# Fitting a nanobody to a helical site on a P4 primase domain protein

A protein surface that mixes hydrocarbon with charge poses a chemical problem: a binder must cover the greasy groups without stranding the charged ones away from water. This largely helical site, on a bacteriophage/plasmid primase P4 C-terminal domain-containing protein from Acidaminococcaceae, set leucine and methionine among lysine, arginine and glutamate. All structures and binding effects here were computed and would need confirming by experiment.

Target sequence: MRKSKVVTLMNYNLTDFGNAERLHDMFGKTWKYLEEYKTWLHWDGHHWKSKNTLQACWAAAEAFQTLAEEIYKLPAPEDKWELERRLRIMTWLQRSKCNFRSKNALLFLRGMLESGQF

Starting nanobody: QVQLQESGGGLVQAGGSLRLSCAASGRTFGISYTGWFRQAPGTEREFVAAILLFSDITYYADSVKGRFTISIDKAKNTVYLQMNSLKPEDTAVYYCAASIINDDDSFDDYWGQGTQVTVSS

Backbone model:
């Protein structure tokens, strides 16, 4: 992942909506939600595959873990403020891997994808 | 309250080694990171190294990477800074810091008194 994208993802708020913004940017156009069937679709590079809520939650959790690992790879913090800022973000991302947090982020993501505001 | 006590500073020749210790006591539950900062006369306090307690992730300033190693003995609540290949520019007062992240995402910061490291050429 490019450093500039990591910085953008770090700048979203530490909220369920901010997590949906992270997922929107990280997933790109590879995920859709079909409201009529209450199901997710995921592009595997060749086909759209149906995914249930648990599978979408696992994908969200993996995305949050990936972002935490990318933050770790950034150059060392220059001061205490940046160290603590990264700690806040990384702590939030780890807390976000649970079903409750992942479901809330996905609920907001559904709204973003339906509205086309992104 | 957290109390931090540094030890292990002193005078050493360039190329030598020292090991700093930072013993934490008091209310140590919830410490999110412990780190080392240093300050030479006439300069601002600068970051040296940190260890994130629940992930064992470590950070190093570029100026010390490959020469310094931070580690922790969780049973003793003690963080160590092994300093190898010391240079005169490493001369400073070294401070241990620990921080607890609160429920409101603010940090409560705790500092040691500092220990002098002097590297002679």
């Amino acid at each position: 992942m490019r450093k500039s994208k990591v910085v953008t993802l770090m700048n979203y708020n530490l909220t369920d909506f901010g997590n949906a913004e992270r997922l929107h940017d990280m997933f790109g156009k590879t995920w859709k939600y079909l409201e009529e069937y209450k199901t997710w679709l995921h592009w595997d590079g060749h086909h759209w595959k149906s995914k249930n809520t648990l599978q979408a939650c696992w994908a969200a959790a993996e995305a949050f873990q990936t972002l935490a690992e990318e933050i770790y790879k950034l150059p060392a913090p220059e001061d205490k403020w940046e160290l603590e800022r990264r700690l806040r973000i990384m702590t939030w991302l780890q807390r976000s891997k649970c079903n409750f947090r992942s479901k809330n982020a996905l609920l907001f993501l559904r709204g973003m994808l339906e509205s086309g505001q992104f | 309250q957290v109390q931090l006590q540094e030890s292990g500073g002193g005078l050493v020749q360039a190329g030598g080694s020292l090991r700093l210790s930072c013993a934490a006591s008091g209310r140590t539950f919830g410490i999110s990171y412990t780190g080392w900062f240093r300050q030479a006369p006439g300069t601002e306090r600068e970051f040296v190294a940190a260890i994130l307690l629940f992930s064992d992730i470590t950070y190093y300033a570029d100026s010390v990477k490959g020469r310094f190693t931070i580690s922790i003995d969780k049973a003793k609540n003690t963080v160590y800074l092994q300093m190898n290949s010391l240079k005169p520019e490493d001369t400073a007062v070294y401070y241990c810091a620990a921080s607890i992240i609160n429920d409101d995402d603010s940090f409560d910061d705790y500092w040691g008194q500092g220990t002098q490291v002097t590297v002679s050429s």

Numbering runs sequentially along each chain, not by an antibody scheme. Each step was compared with the parent, the best design up to that point. Changed residues belong to the binder, and the residues they touch to the target.

## Step 1. Asp56 to Gly

Asp56, in CDR2, had no steady contact with the target. Changing it to Gly was predicted to be beneficial, and this variant became the parent. Glycine made no steady contact either, so the contacts did not explain the gain. Its backbone freedom may have suited the loop.

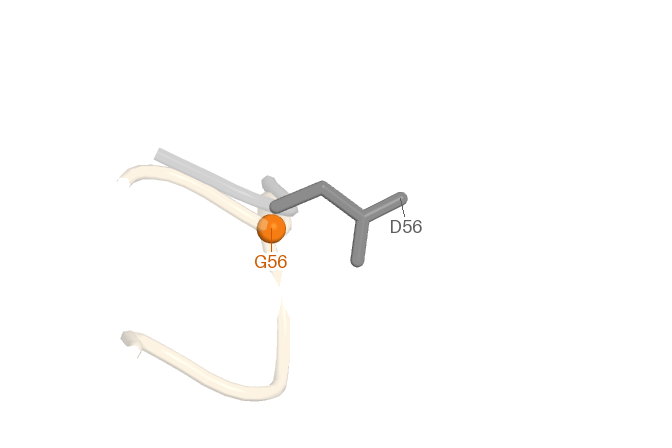
Asp56 to Gly, with the old side chain gray and the new orange; target residues, blue in other close-ups, are too distant to appear. Throughout, dashed lines are the polar contacts of just the one model drawn; some don't hold up in repeat predictions, and the text doesn't count them.

## Step 2. Tyr33 to Ile and Ile57 to Val

Tyr33, in CDR1, hydrogen-bonded to Lys80 and Glu84 and packed against Leu83, Glu84 and Leu87. Ile57, in CDR2, rested on Tyr72. The pair of changes was predicted to be strongly deleterious. No reliable binding arrangement emerged. Losing the tyrosine's ring and hydroxyl was a plausible cause, but so was shortening residue 57.

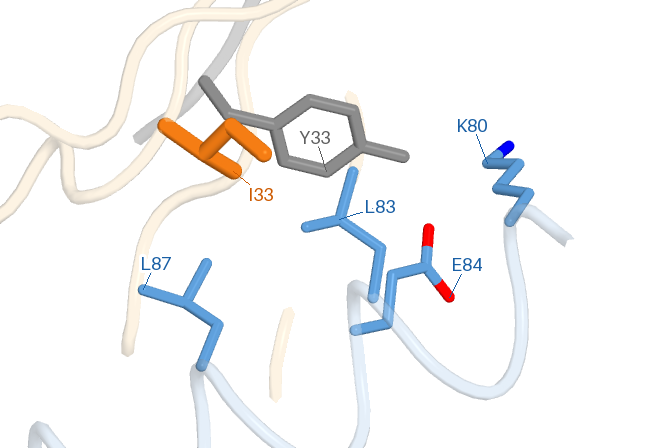
Tyr33 to Ile, with target Lys80, Leu83, Glu84 and Leu87.

## Step 3. Tyr59 to Asn and Asp105 to Tyr

Tyr59, in CDR2, lay against Tyr72, Ala76, Pro77 and Leu83. Asp105, in CDR3, packed on Arg88, made a backbone hydrogen bond with it and formed a salt bridge with Arg95. The predicted effect was strongly negative. The complex could not be modelled confidently, perhaps because a broad ring and a complementary charge disappeared together.

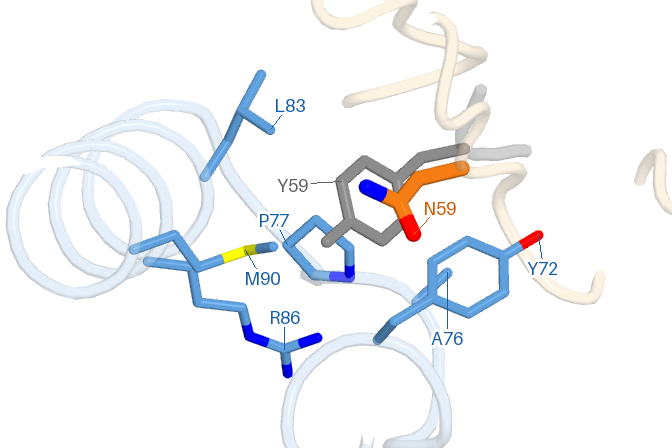
Tyr59 to Asn, with target Tyr72, Ala76, Pro77 and Leu83.

## Step 4. Ile57 to Met

Ile57 packed against Tyr72. Methionine, although also hydrophobic, was predicted to be highly deleterious. With no dependable model, the reason remained uncertain, but a long, flexible chain may have been a poor substitute for a compact, branched one.

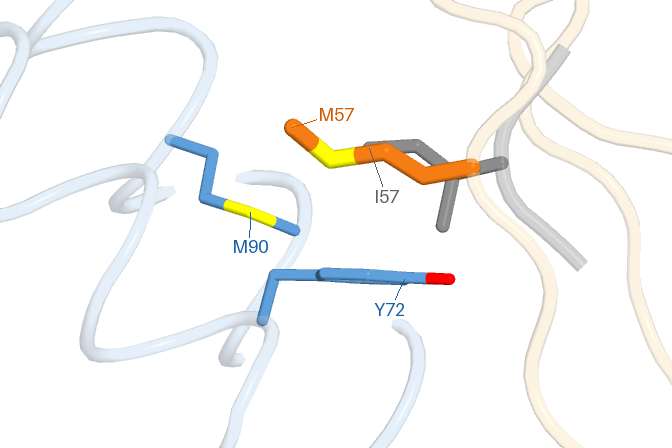
Ile57 to Met, with target Tyr72 and Met90.

## Step 5. Asp109 to Asn

Asp109, in CDR3, formed a salt bridge with Lys80 while lying near the like-charged Glu84. Asparagine had a strongly negative predicted effect. The binder's placement became uncertain. Since the amide kept the shape but removed the charge, attraction to Lys80 probably outweighed repulsion from Glu84.

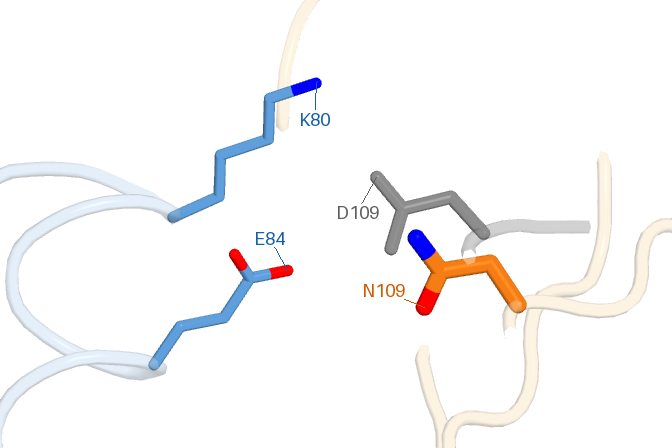
Asp109 to Asn, with target Lys80 and Glu84.

## Step 6. Asp105 to Gly

Asp105 engaged both Arg88 and Arg95. Its change to Gly was predicted to be severely deleterious. No convincing complex formed. Glycine can still make backbone hydrogen bonds, so the likelier costs were the missing carboxylate and a looser CDR3.

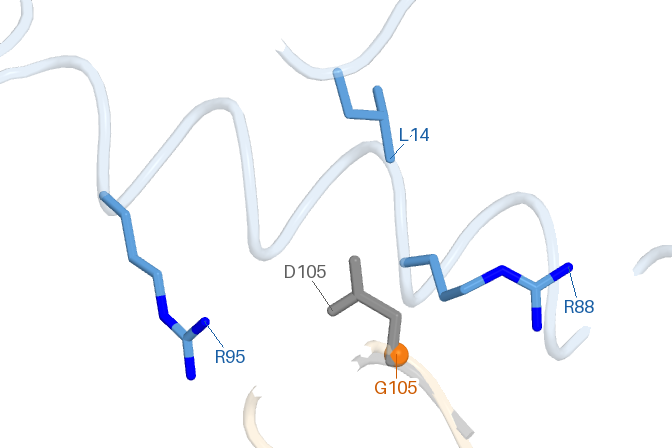
Asp105 to Gly, with target Arg88 and Arg95.

## Step 7. Tyr33 to Ile and Asp105 to Gly

Tyr33 spanned Lys80, Leu83, Glu84 and Leu87, while Asp105 met the two arginines. Together, the changes had a strongly negative predicted effect. Again there was no trustworthy model. Gly105 alone had done as much, so this step said little about Ile33.

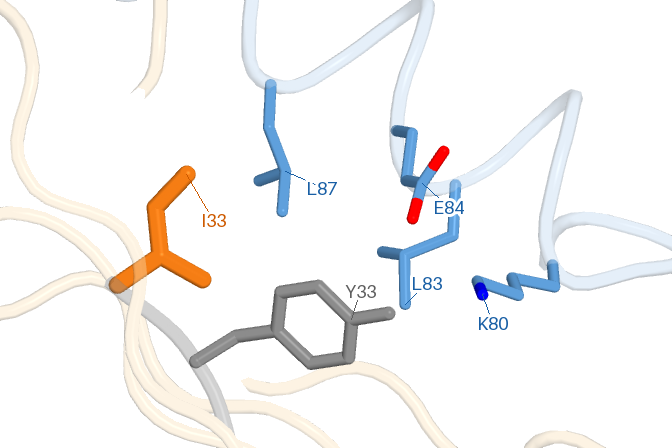
Tyr33 to Ile, with target Lys80, Leu83, Glu84 and Leu87.

## Step 8. Phe107 to Ser

The ring of Phe107, in CDR3, covered Glu84, Leu87 and Arg88. Serine was predicted to be strongly deleterious. The binder found no well-defined position, probably because a small polar group could not cover the leucine and the hydrocarbon stems of its charged neighbours.

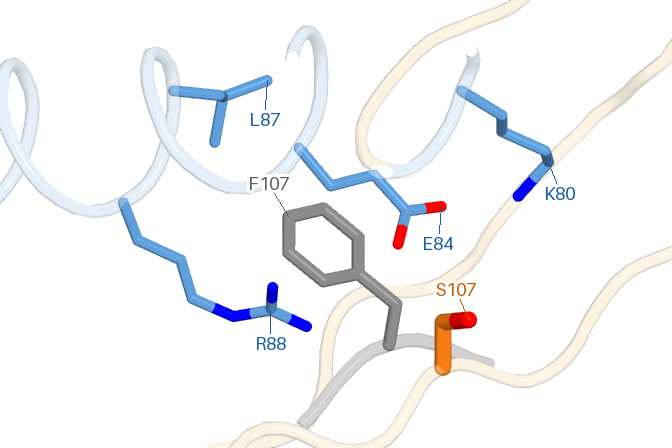
Phe107 to Ser, with target Glu84, Leu87 and Arg88.

## Step 9. Thr58 to Asp and Tyr59 to Lys

Thr58 only grazed Tyr72, whereas Tyr59 packed on Tyr72, Ala76, Pro77 and Leu83. The predicted effect was very negative. No credible arrangement was found. Two new charges beside a mostly nonpolar patch may have been costly, though their effects could not be separated.

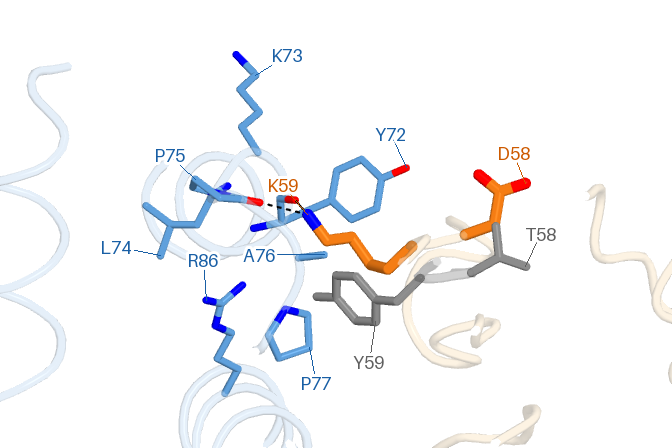
Thr58 to Asp and Tyr59 to Lys, with target Tyr72, Ala76, Pro77 and Arg86.

## Step 10. Tyr33 to Gln and Asp109 to Tyr

Both original residues bonded to Lys80, and Tyr33 also touched Leu83, Glu84 and Leu87. This combination was predicted to be highly deleterious, and the parent was kept. The modelled complex was unreliable. As in step 5, losing the charge at 109 could have sufficed.

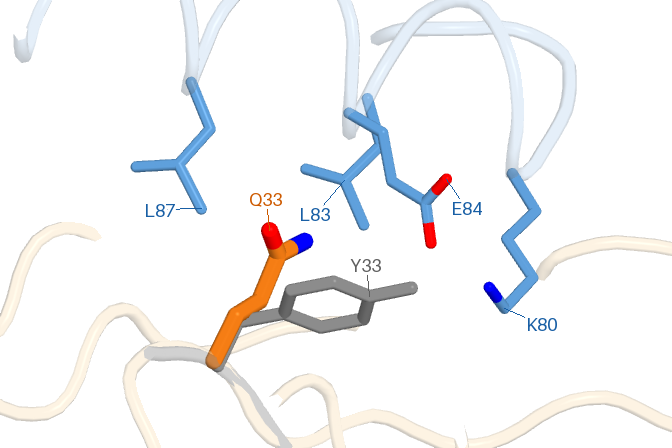
Tyr33 to Gln, overlaid on the parent's pose, with target Lys80, Leu83, Glu84 and Leu87.

## Step 11. Ser55 to Phe

Ser55, in CDR2, made no lasting target contact. Phenylalanine had a positive predicted effect and was carried forward. Its ring packed on Leu87 and Met90, probably burying hydrophobic surface that serine could not reach. The gain came despite the binder's Tyr33 losing its hydrogen bond to Lys80.

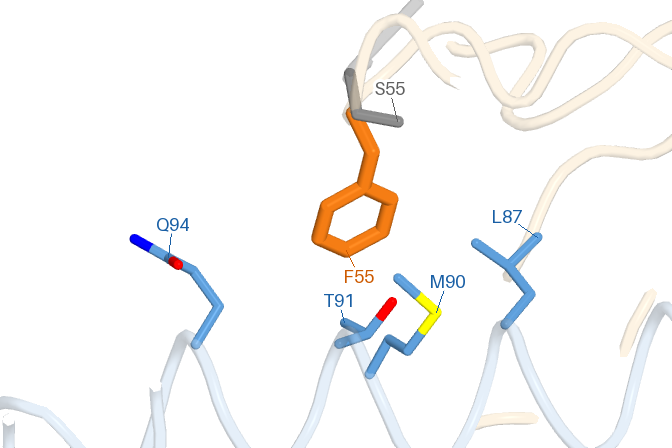
Ser55 to Phe, with target Leu87, Met90, Thr91 and Gln94.

## Step 12. Phe107 to Tyr

Phe107 lay across Glu84, Leu87 and Arg88. Adding a hydroxyl was predicted to be deleterious. Tyrosine kept Glu84 and Arg88 but lost Leu87, suggesting that the polar group shifted the ring. Hydrogen bonds gained from the binder's Tyr33 and Ser99 to Lys80 did not compensate.

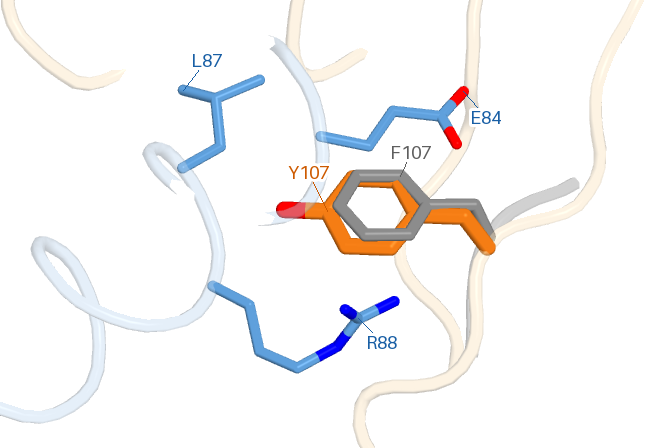
Phe107 to Tyr, with target Glu84, Leu87 and Arg88.

## Step 13. Phe107 to His

The parent still had Phe107 against those three residues. For histidine, the predicted effect was negative. It packed on Glu84 and hydrogen-bonded to Arg88 but also lost Leu87. Serine, tyrosine and histidine together implied that this position favored a large, wholly nonpolar ring.

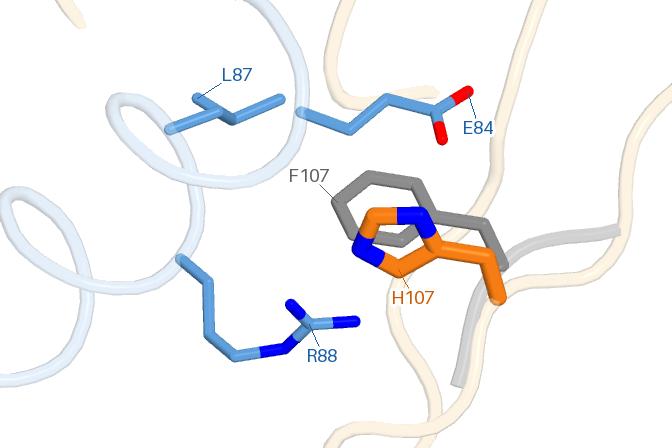
Phe107 to His, with target Glu84, Leu87 and Arg88.

## Step 14. Ser99 to Lys

Ser99, in CDR3, hydrogen-bonded to Glu84. Lysine was predicted to be severely deleterious. No confident model resulted. Although lysine could in principle pair with Glu84, it may have been too long for the space or repelled by the target's Lys80.

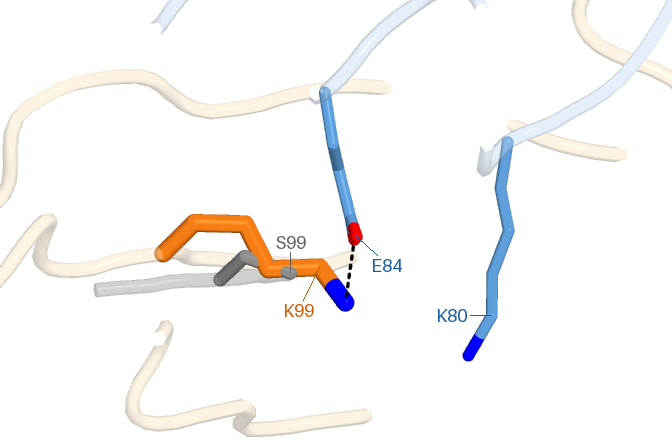
Ser99 to Lys, with target Lys80 and Glu84.

## Step 15. Leu52 to Phe

Leu52, in CDR2, only brushed Leu83 and Leu87. The change to Phe was predicted to be beneficial, giving a new parent. The ring packed on Leu83, Arg86, Leu87 and Met90, apparently filling a gap. Nearby contacts shifted too: the binder's Phe54 reached Gln94 and its Phe55 reached Thr91, while its Tyr59 left Leu83.

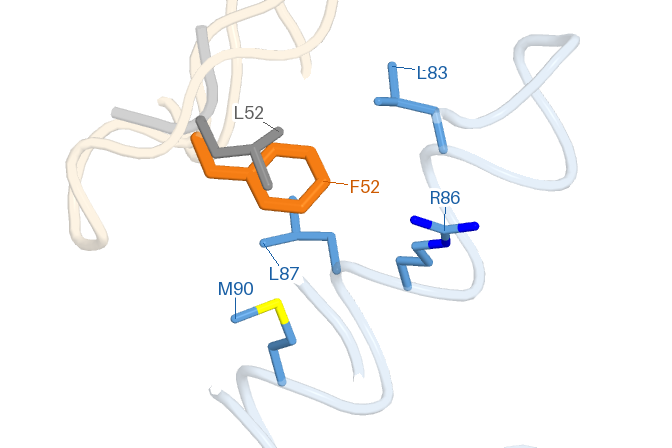
Leu52 to Phe, with target Leu83, Arg86, Leu87 and Met90.

## Step 16. Phe54 to Leu

Phe54, in CDR2, packed against Gln94. The predicted effect of leucine was negative. It made no steady contact, probably lacking the ring's reach, and a restored salt bridge from the binder's Asp105 to Arg95 did not offset the loss.

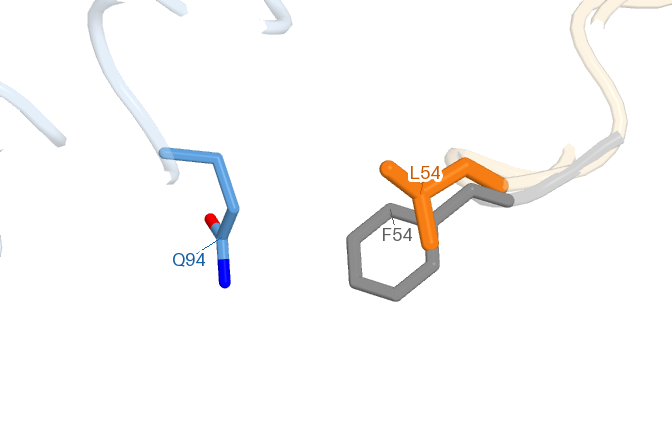
Phe54 to Leu, with target Gln94.

## Step 17. Thr58 to Ile and Ile101 to Leu

Thr58 skimmed Tyr72, and Ile101, in CDR3, packed on Arg88. The pair was predicted to be beneficial, and both changes entered the parent. Ile58 remained peripheral, while Leu101 touched Leu87, Arg88 and Thr91. Leucine's more distant branch point may have fitted the helix better, but neither change was tested alone.

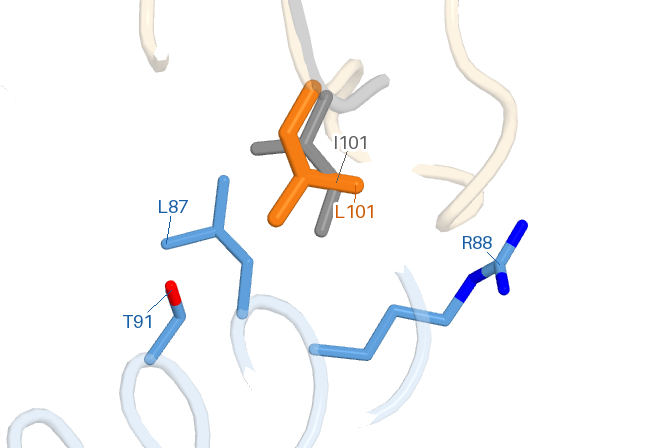
Ile101 to Leu, with target Leu87, Arg88 and Thr91.

## Step 18. Phe52 to Arg and Asp105 to Trp

Phe52 packed on Leu83, Arg86 and Leu87, and Asp105 retained its backbone hydrogen bond with Arg88. The predicted effect was strongly negative. The binder could not be placed with confidence. Either a positive charge among leucines and beside Arg86, or the loss of an acid near the other arginines, could have been responsible.

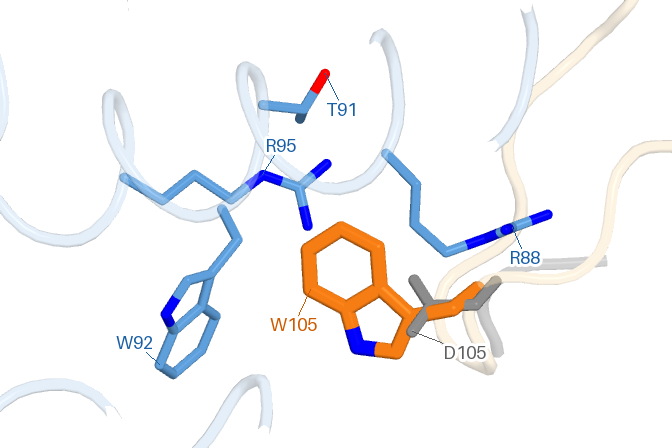
Asp105 to Trp, with target Arg88, Thr91, Trp92 and Arg95.

## Step 19. Phe52 to Leu and Tyr59 to His

Phe52 covered Leu83, Arg86 and Leu87. Tyr59 packed on Tyr72, Ala76 and Pro77 and now hydrogen-bonded to Arg86. These changes were predicted to be highly deleterious, so the parent stood. Leu52 kept only Leu87, and His59 only Pro77. Both smaller side chains probably left surface uncovered, though their shares of the loss were unknown.

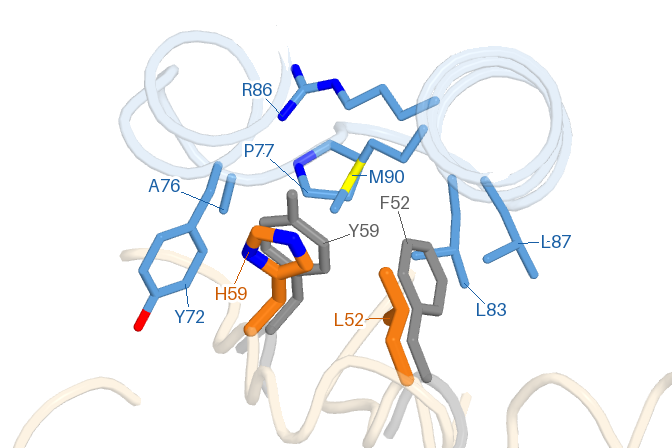
Phe52 to Leu and Tyr59 to His, with target Tyr72, Pro77, Leu83, Arg86 and Leu87.

## The resulting design

The best design came from step 17 and carried Phe52, Phe55, Gly56, Ile58 and Leu101. Its interface was modelled with confidence, and its predicted binding was far better than the starting nanobody's.

Final sequence: QVQLQESGGGLVQAGGSLRLSCAASGRTFGISYTGWFRQAPGTEREFVAAIFLFFGIIYYADSVKGRFTISIDKAKNTVYLQMNSLKPEDTAVYYCAASILNDDDSFDDYWGQGTQVTVSS

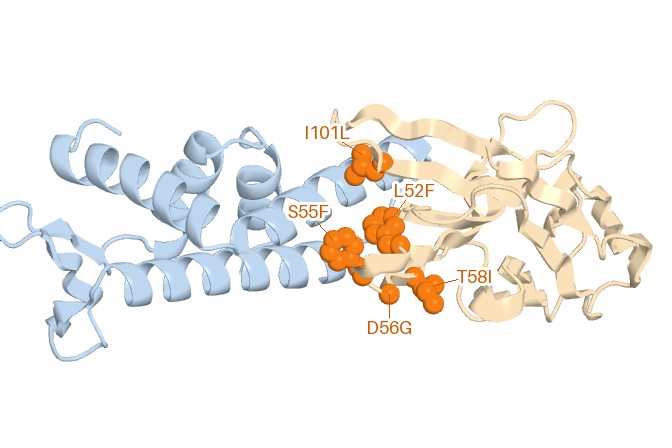
The final complex, with the target pale blue, the binder pale orange and the changed side chains as orange spheres.

## What this target wants from a binder

The predictions favored broad hydrophobic coverage of the helix, centred on the target's Leu87. Phenylalanine suited binder positions 52, 55 and 107 around that residue, and position 54 against Gln94. Branched aliphatic side chains fitted at 57, against Tyr72, and at 101, against Leu87, Arg88 and Thr91. The binder's Tyr33 and Tyr59 combined packing with hydrogen bonds to Glu84 and Arg86 respectively, although neither was changed in isolation.

Around this core, the predictions favored aspartate at binder position 109 facing the target's Lys80, aspartate at 105 beside Arg88, a small residue at 99 and glycine at 56. They argued against removing either acid, putting lysine at 99 or methionine at 57, shrinking the contacting rings, and trading the nonpolar ring at 107 for a polar one, even when that added a hydrogen bond.